# Recognition of a Photobacterium tail fiber assembly protein by a minibinder

The starting design is a 75-residue minibinder that lays its second and fourth helices against a tail fiber assembly protein from Photobacterium.

Target sequence: MPPRRWQDGAWLIRKEKQPVTGWLKTDCSQSRQFDAAAEITDDYTPDKPATRFDIWTDSGWQTDEQAKFESEVRTINNLRRQQYAQIVDPLMNEARMQRMLGDDVGAEKNEFQAQQWYERIREEHPWPQAPEGVLPPTTA

Starting binder sequence: MDFENMSIKELLKILKENVSKPGSDYTLERVFIEMRKKKPSREQLKEIVEILKKAKDRSPFLKVIYEIYKKELNS

Predicted starting complex, target first:
Amino acid sequence: MPPRRWQDGAWLIRKEKQPVTGWLKTDCSQSRQFDAAAEITDDYTPDKPATRFDIWTDSGWQTDEQAKFESEVRTINNLRRQQYAQIVDPLMNEARMQRMLGDDVGAEKNEFQAQQWYERIREEHPWPQAPEGVLPPTTA
Amino acid sequence: MDFENMSIKELLKILKENVSKPGSDYTLERVFIEMRKKKPSREQLKEIVEILKKAKDRSPFLKVIYEIYKKELNS
Repeated sequence: MPPRRWQDGAWLIRKEKQPVTGWLKTDCSQSRQFDAAAEITDDYTPDKPATRFDIWTDSGWQTDEQAKFESEVRTINNLRRQQYAQIVDPLMNEARMQRMLGDDVGAEKNEFQAQQWYERIREEHPWPQAPEGVLPPTTA
Repeated sequence: MDFENMSIKELLKILKENVSKPGSDYTLERVFIEMRKKKPSREQLKEIVEILKKAKDRSPFLKVIYEIYKKELNS
């Protein structure tokens, strides 16, 4: 039953605020509070997107798998490149100096260490598995 | 794209097309993994080394890969 109060010899039905969230159909990152579900305008939906890459379709939210995959690859790539620059590049630079000084044995040891760190970095930050029909990223 | 079913010749084409592109590390890594499994011929190793020699200073990733293939070519 809705809550009631007595006023002027009659019962008044007090409309309770039941705040609900609506998400903008053209940009799922945009949301807004409405006083009630009936107040949600046609450009919003009460259906929560599953991911920030969701696009509104006739069937509701649908994830843009290409955009999601490209974003995940970019994140992993940035993490890997930071570690390559911090760990692998100094080992390779030292090996170059050792070869210039005639220490080929020491250079080979540092190159092997660089390769081991390269493999470890790849294992610690694996690429995401590409969803069916999604193309590899080829642009920056 | 199904890298596992590509020939070394197809993988070399993808290498050439992508080695100079920013953001290509995903594609290049898939290419190198499959090429190592398929064991390139000496002539193919020579071609790989020449491609990488021109690009190696772009990233520590390419420097490491270049050294791996250069060592294999000279072994």

On binder helix 2, Y26 nestles among the target's F69, V73, W127, P136 and P137. Binder D25 forms a salt bridge with target R81, and binder E29 with target R80 and R122. On helix 4, P60, F61, V64, I65 and I68 cover a surface built from target Y84, D89, M92, Q115 and Y118, while binder K63 pairs with target D89.

All structures here are predictions, and every effect on binding is computed from them rather than measured. Each step makes replacements in the reference, the best binder so far.

## The start of helix 4 and the N-terminal loop

Step 1 combines F3R and F61Y, and predicted binding is sharply reduced. In the reference, binder F3 rests on target P136, and binder F61 on target Y84 and Y118. Both replacements add polarity at nonpolar contacts, but the variant cannot be placed reliably, and neither can be blamed alone.

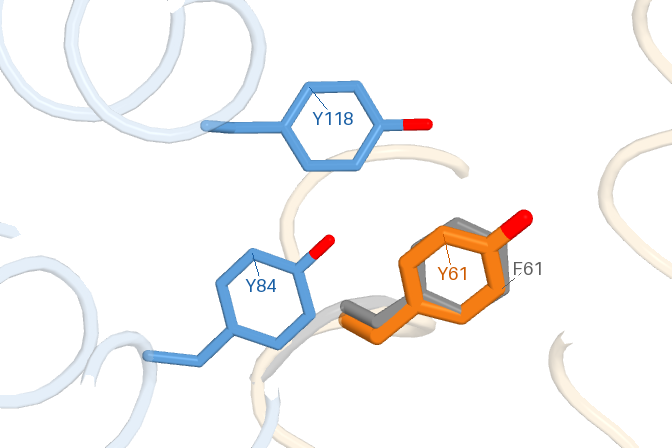
F61Y beside target Y84 and Y118, with the old side chain in gray, the new one in orange and target residues in blue. Dashes in these pictures mark polar contacts in a single prediction; a bond that most other predictions lack is treated as absent in the text.

Step 2 makes P60K and E67D, and the modelled interface deteriorates severely. Binder P60 originally lies against target Y84 and D89, and binder E67 against target M92. Losing a rigid ring or shortening the acid could disturb this packing, though the new contacts are uncertain.

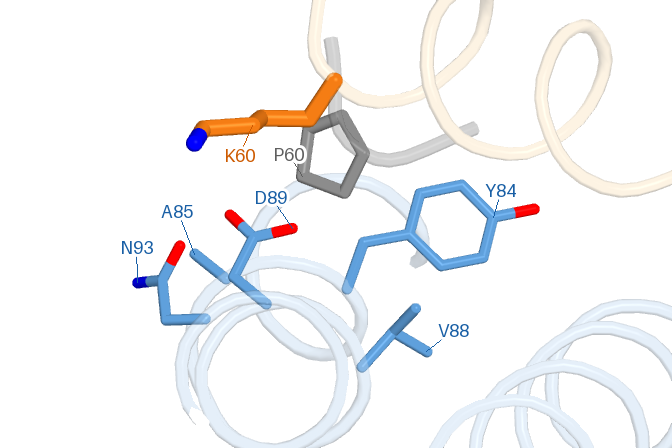
P60K with target Y84, A85, V88, D89 and N93.

With F3I and P60F in step 3, predicted binding is again greatly reduced. The side chains meeting target P136, Y84 and D89 stay nonpolar, yet no dependable arrangement emerges. Hydrophobicity alone seems insufficient at one or both positions.

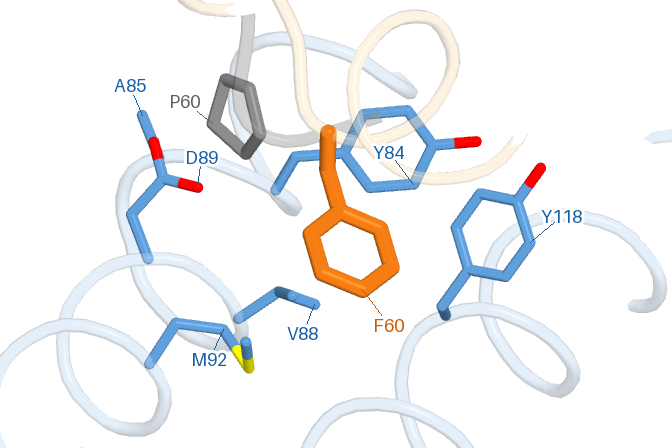
P60F among target Y84, V88, D89, M92 and Y118.

## Helix 2 at the target's W127 and arginines

Step 4 introduces Y26W and E29Y, and the modelled interface deteriorates badly. One replacement enlarges the ring in the target's nonpolar cluster, and the other removes the charge facing target R80 and R122. Either could explain why the binder no longer docks convincingly.

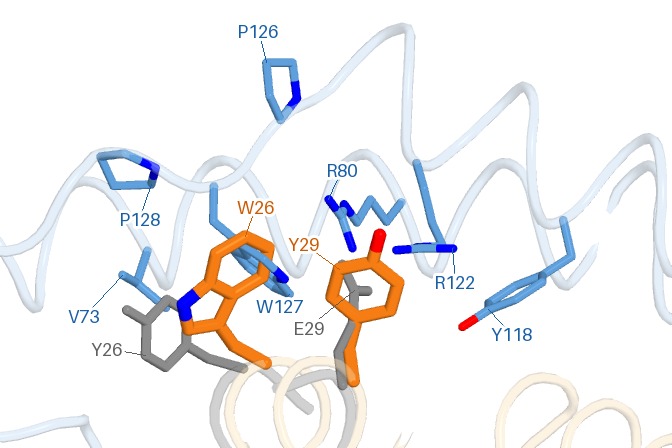
Y26W and E29Y laid onto the earlier design's pose, near target V73, R80, R122 and W127.

Step 5 makes Y26H alone, and predicted binding is greatly reduced. Histidine is smaller and more polar than tyrosine, and probably cannot fill the space from target F69 and V73 to W127 and the prolines. The variant's position on the target is unresolved.

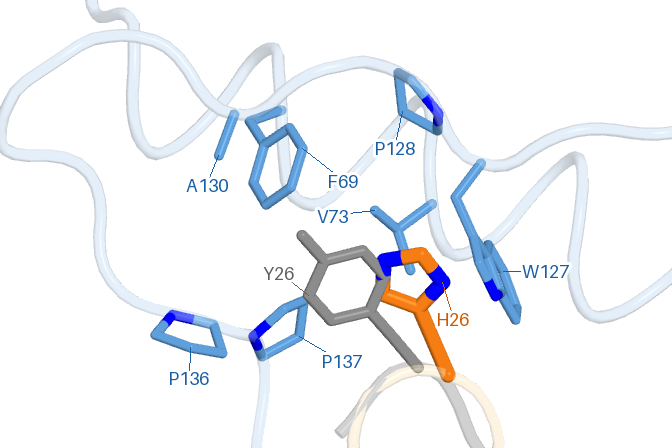
Y26H superimposed on the earlier design's pose, with target F69, V73, W127, P136 and P137.

In step 6, E29D, the modelled interface improves greatly. Aspartate keeps the salt bridges to target R80 and R122 and the hydrogen bond and packing with W127, giving up only the packing against R122. Binder D25 leaves target W127 but gains a hydrogen bond to target N77, and binder R36 pairs with target E119. The shorter acid may let the whole helix seat better. This design becomes the reference.

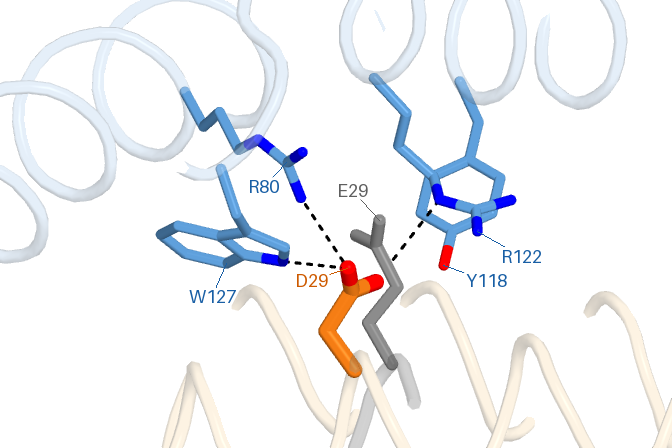
E29D with target R80, Y118, R122 and W127.

Step 7 follows with D29M, and predicted binding is steeply reduced. Methionine has no charge to offer target R80 and R122 and is a poor hydrogen-bond partner for W127. No trustworthy complex results, suggesting that nonpolar bulk cannot stand in for the carboxylate.

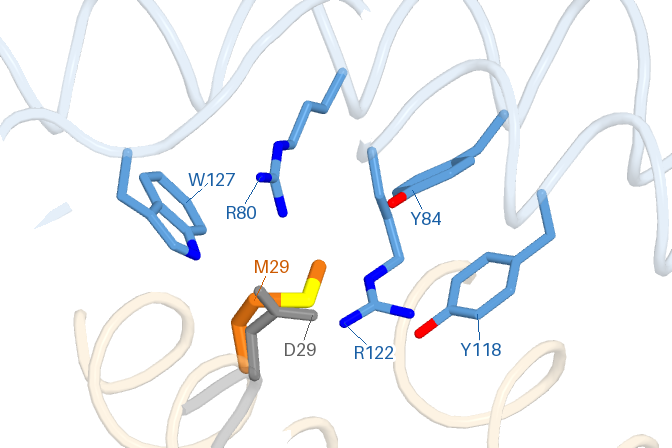
D29M laid onto the earlier design's pose, beside target R80, R122 and W127.

## The target's C-terminal tail and the helix bearing F112

Step 8 pairs G23H with E67Y, and predicted binding is improved. Binder G23 only grazes the target's tail, whereas histidine rests on its T139 and A140. Binder E67 leans on target M92, but tyrosine spreads over target E108, E111, F112 and Q115 and hydrogen-bonds to E108. A neutral ring plausibly suits this acidic, partly aromatic patch better than another acid. Binder K63 also gains contacts with target M92 and N93, and binder D29 a hydrogen bond to target Y118. Both replacements are carried forward.

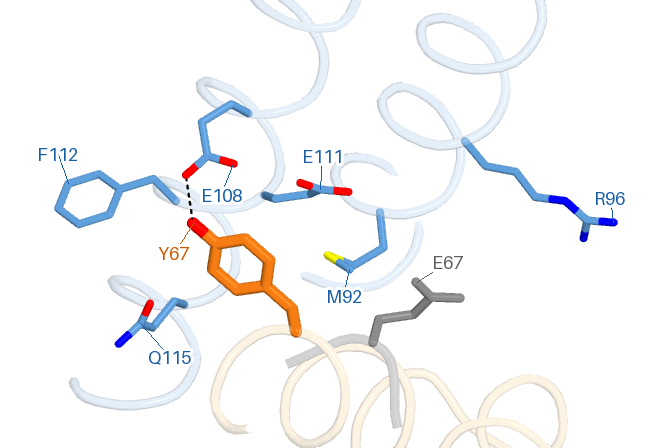
E67Y with target M92, E108, E111, F112 and Q115.

Step 9 brings Y26F and I65F, and the modelled interface deteriorates sharply. Without its hydroxyl, binder residue 26 loses target F69 but keeps its other neighbours. Binder F65 meets target Y118 just as isoleucine does, and the hydrogen bond from binder D25 to target N77 disappears. The missing hydroxyl, the added bulk or both may be responsible.

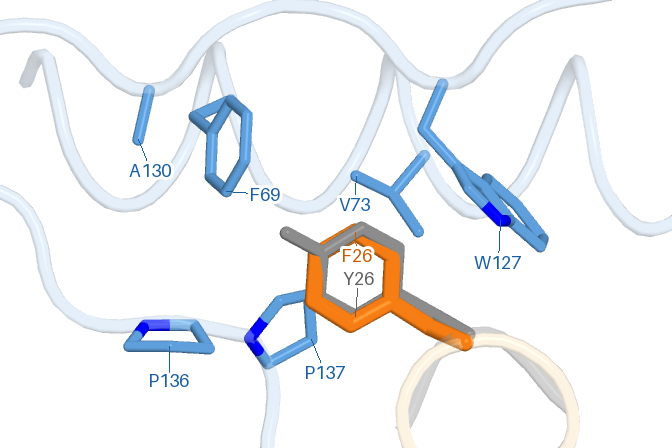
Y26F among target F69, V73, W127, P136 and P137.

The reversal H23G in step 10 leaves predicted binding essentially unchanged. Packing against target T139 and A140 fades at little cost, which points to E67Y as the source of the gain in step 8. The reference keeps H23.

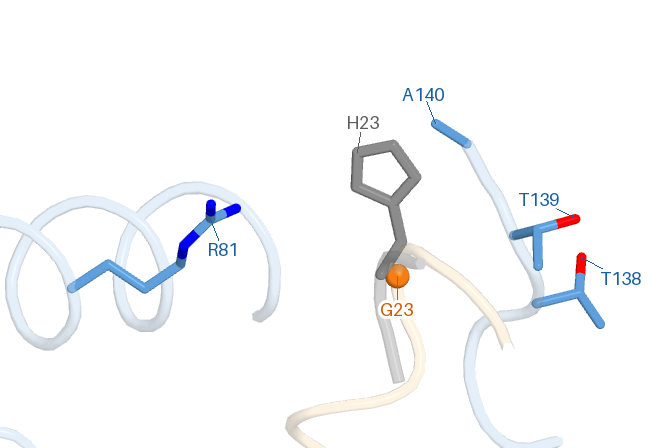
H23G with target R81, T138, T139 and A140.

## Around the target's D89 and R96

Step 11 makes T27I and K63R, and predicted binding is reduced. Binder I27 gains packing against target P136, which threonine only brushes. Binder R63 retains lysine's hydrogen bond to target N93, but loses the salt bridge to D89 and the contact with M92, and brings its positive charge near target R96.

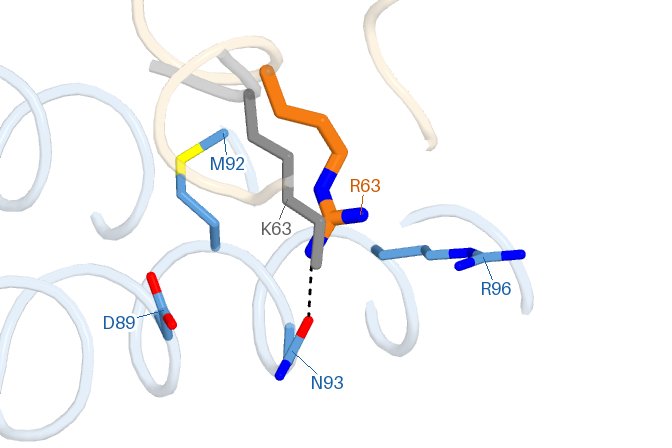
K63R with target D89, M92, N93 and R96.

When I33T accompanies K63R in step 12, predicted binding is about unchanged. Binder T33 hydrogen-bonds to target R122 where isoleucine merely packs. Binder R63 touches target M92 this time, but still misses D89 and lies near R96. Neither replacement is kept.

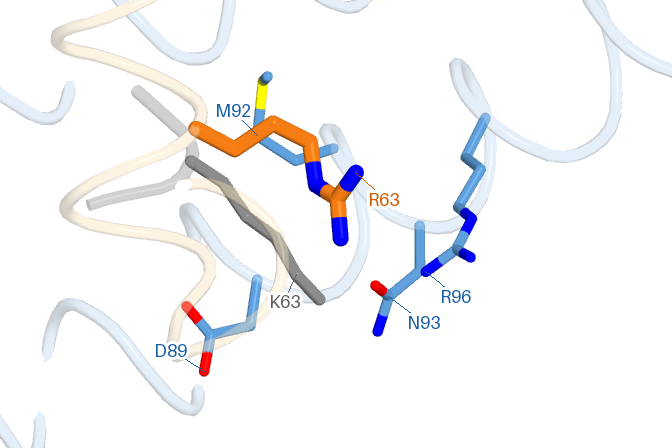
K63R as modelled in step 12, beside target D89, M92, N93 and R96.

Step 13 isolates K63R, and the modelled interface deteriorates. Arginine again trades the salt bridge with target D89 for proximity to target R96, and binder D29 loses its pairing with target R122. Lysine apparently places its charge better between the acid and the base. By comparison, I33T may have offset a penalty in step 12.

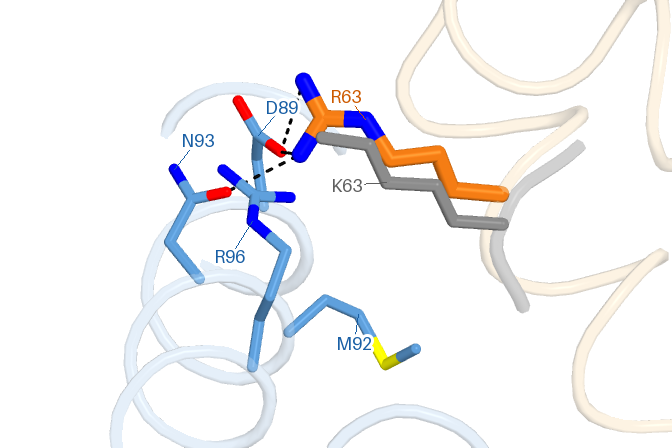
K63R alone, with target D89, M92, N93 and R96.

## The target's Y84, Y118 and R122

Step 14 combines P60R and F61Y, and predicted binding is reduced. Binder R60 forms a salt bridge with target D89, but binder K63 loses its own, as though the two compete for one acid. Binder Y61 stays against target Y118 and loses Y84. A new salt bridge need not be a net gain.

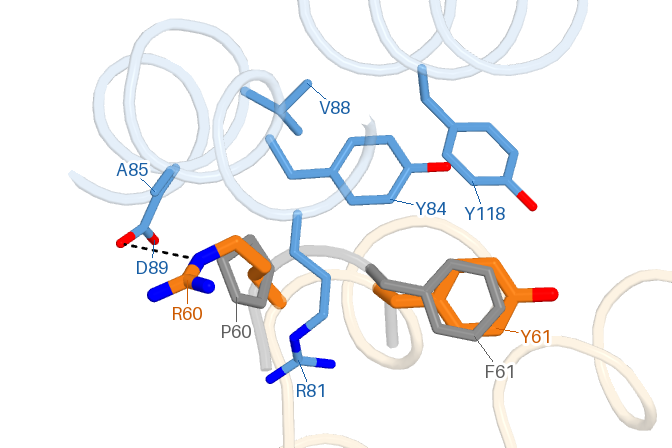
P60R and F61Y with target Y84, A85, D89 and Y118.

With F61M and I65A in step 15, the modelled interface improves. Local contacts do not explain this: binder M61 only skims target Y84 and Y118, and binder A65 has no consistent partner. The gains lie elsewhere, in backbone hydrogen bonds from binder D25 and Y26 to the backbone of target A140, and a hydrogen bond from binder K71 to target Q115. Less bulk may let the binder settle differently, although its D29 loses the bond to target Y118. Both replacements enter the reference.

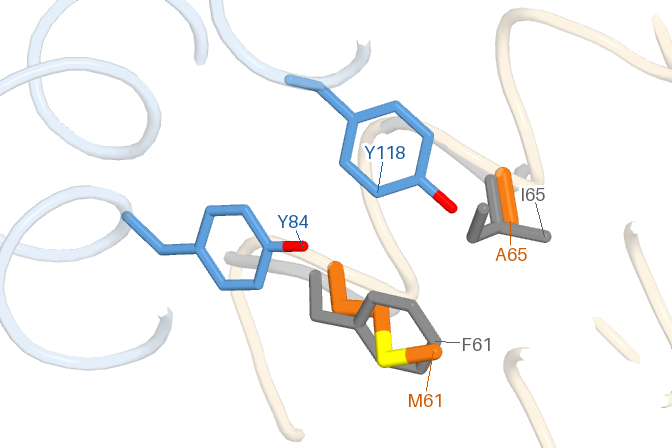
F61M and I65A opposite target Y84 and Y118.

Step 16, I33V, leaves predicted binding effectively unchanged. In this reference binder I33 scarcely reaches target R122, and valine does likewise, so there seems little to lose. Isoleucine stays.

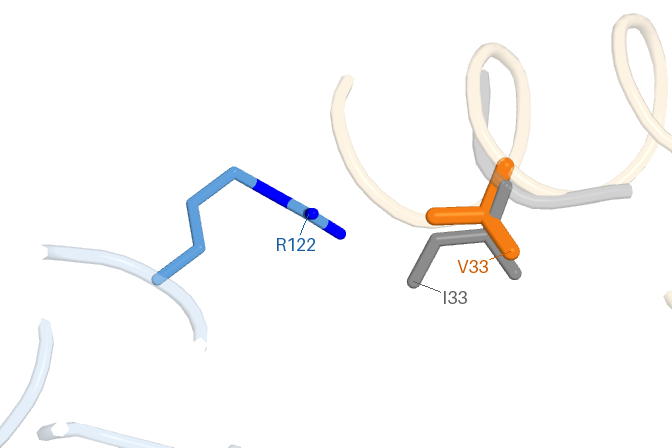
I33V beside target R122.

## Polar contacts along both helices

Step 17 makes P22V and D29N, and predicted binding is greatly reduced. Binder V22 gains a backbone hydrogen bond to target R81. Binder N29 hydrogen-bonds to target R80 and W127, but the salt bridges vanish, as do the binder's hydrogen bonds to target N77 and A140. Since asparagine nearly matches aspartate in shape, lost charge is a likely cause, although P22V may contribute.

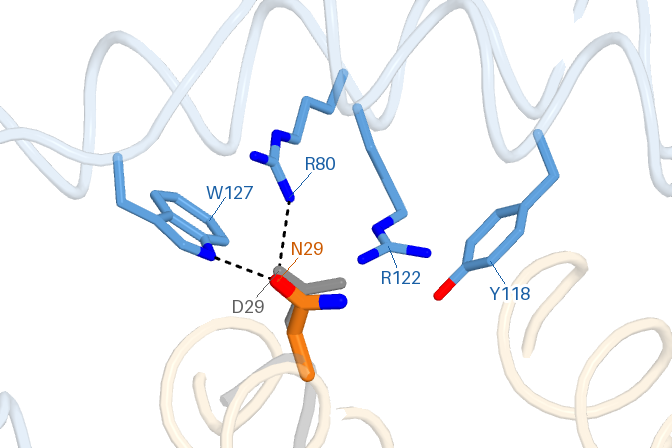
D29N with target R80, Y118, R122 and W127.

In step 18, Y67K, the modelled interface deteriorates. Lysine pairs with target E111 and touches M92, but approaches the like charge of target R99 and abandons E108, F112 and Q115. The hydrogen bonds to target N77 and A140 also go. Broad ring contact appears to be worth more here than a salt bridge.

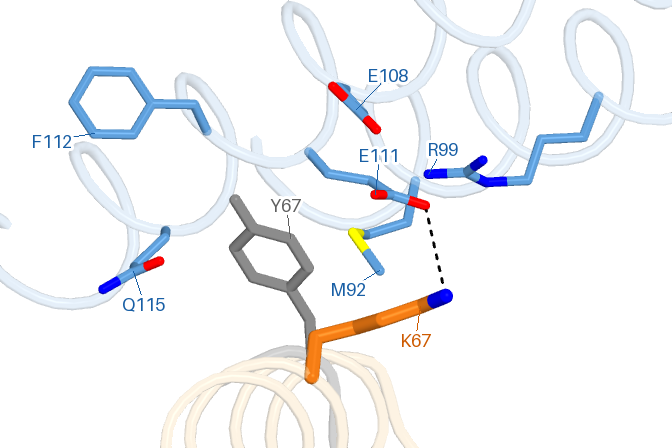
Y67K with target M92, R99, E108, E111, F112 and Q115.

Step 19 joins D25E to V64A, and predicted binding is severely reduced. Binder E25 still engages target N77 and R81, but the backbone bonds to target A140 are lost. Binder A64 keeps target Y118 while losing M92 and Q115, and binder Y67 parts from target E108. The longer acid and the smaller nonpolar group could each be costly.

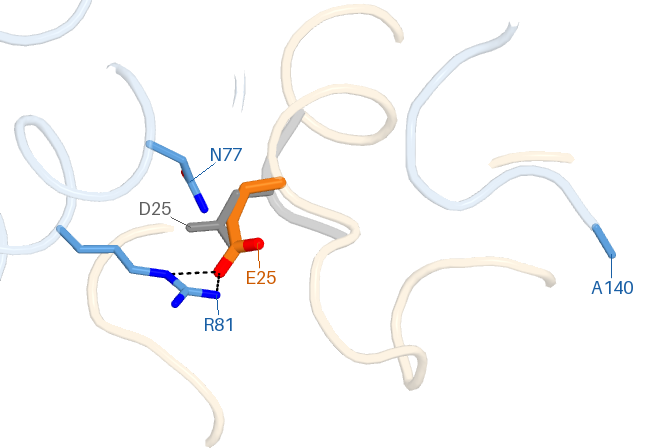
D25E with target N77, R81 and A140.

## The whole interface

The best design is the reference from step 15, carrying G23H, E29D, F61M, I65A and E67Y. Its interface is confidently modelled, and predicted binding is greatly improved over the start.

Final binder sequence: MDFENMSIKELLKILKENVSKPHSDYTLDRVFIEMRKKKPSREQLKEIVEILKKAKDRSPMLKVAYYIYKKELNS

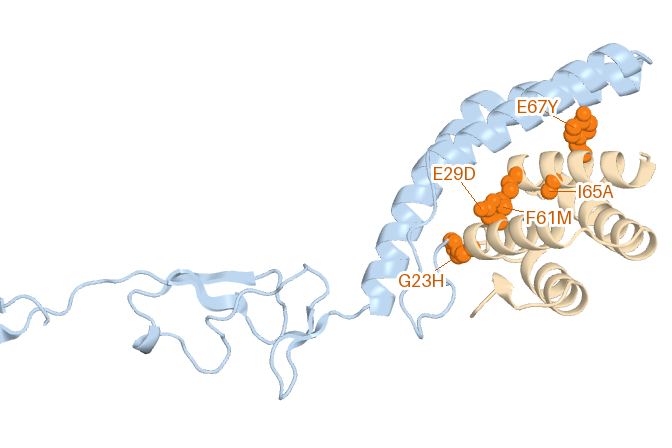
The final complex, with the target in pale blue, the binder in pale orange and side chains that differ from the start as orange spheres.

On binder helix 2, the predictions favor a short acid at 29 for target R80, R122 and W127, and tyrosine at 26 for the neighbouring nonpolar cluster. On helix 4, they favor lysine at 63 for target D89, and tyrosine at 67 for the patch around target E108 and F112. Binder D25, P60 and V64 also carry contacts and seem worth keeping, though they are replaced only in pairs. Methionine at 61 and alanine at 65 are favored together, while binder positions 23 and 33 tolerate the alternatives tried.

The predictions argue against removing the binder's charge at 29, changing its ring at 26, or placing arginine at 63 or lysine at 67, where the new charge approaches a target arginine.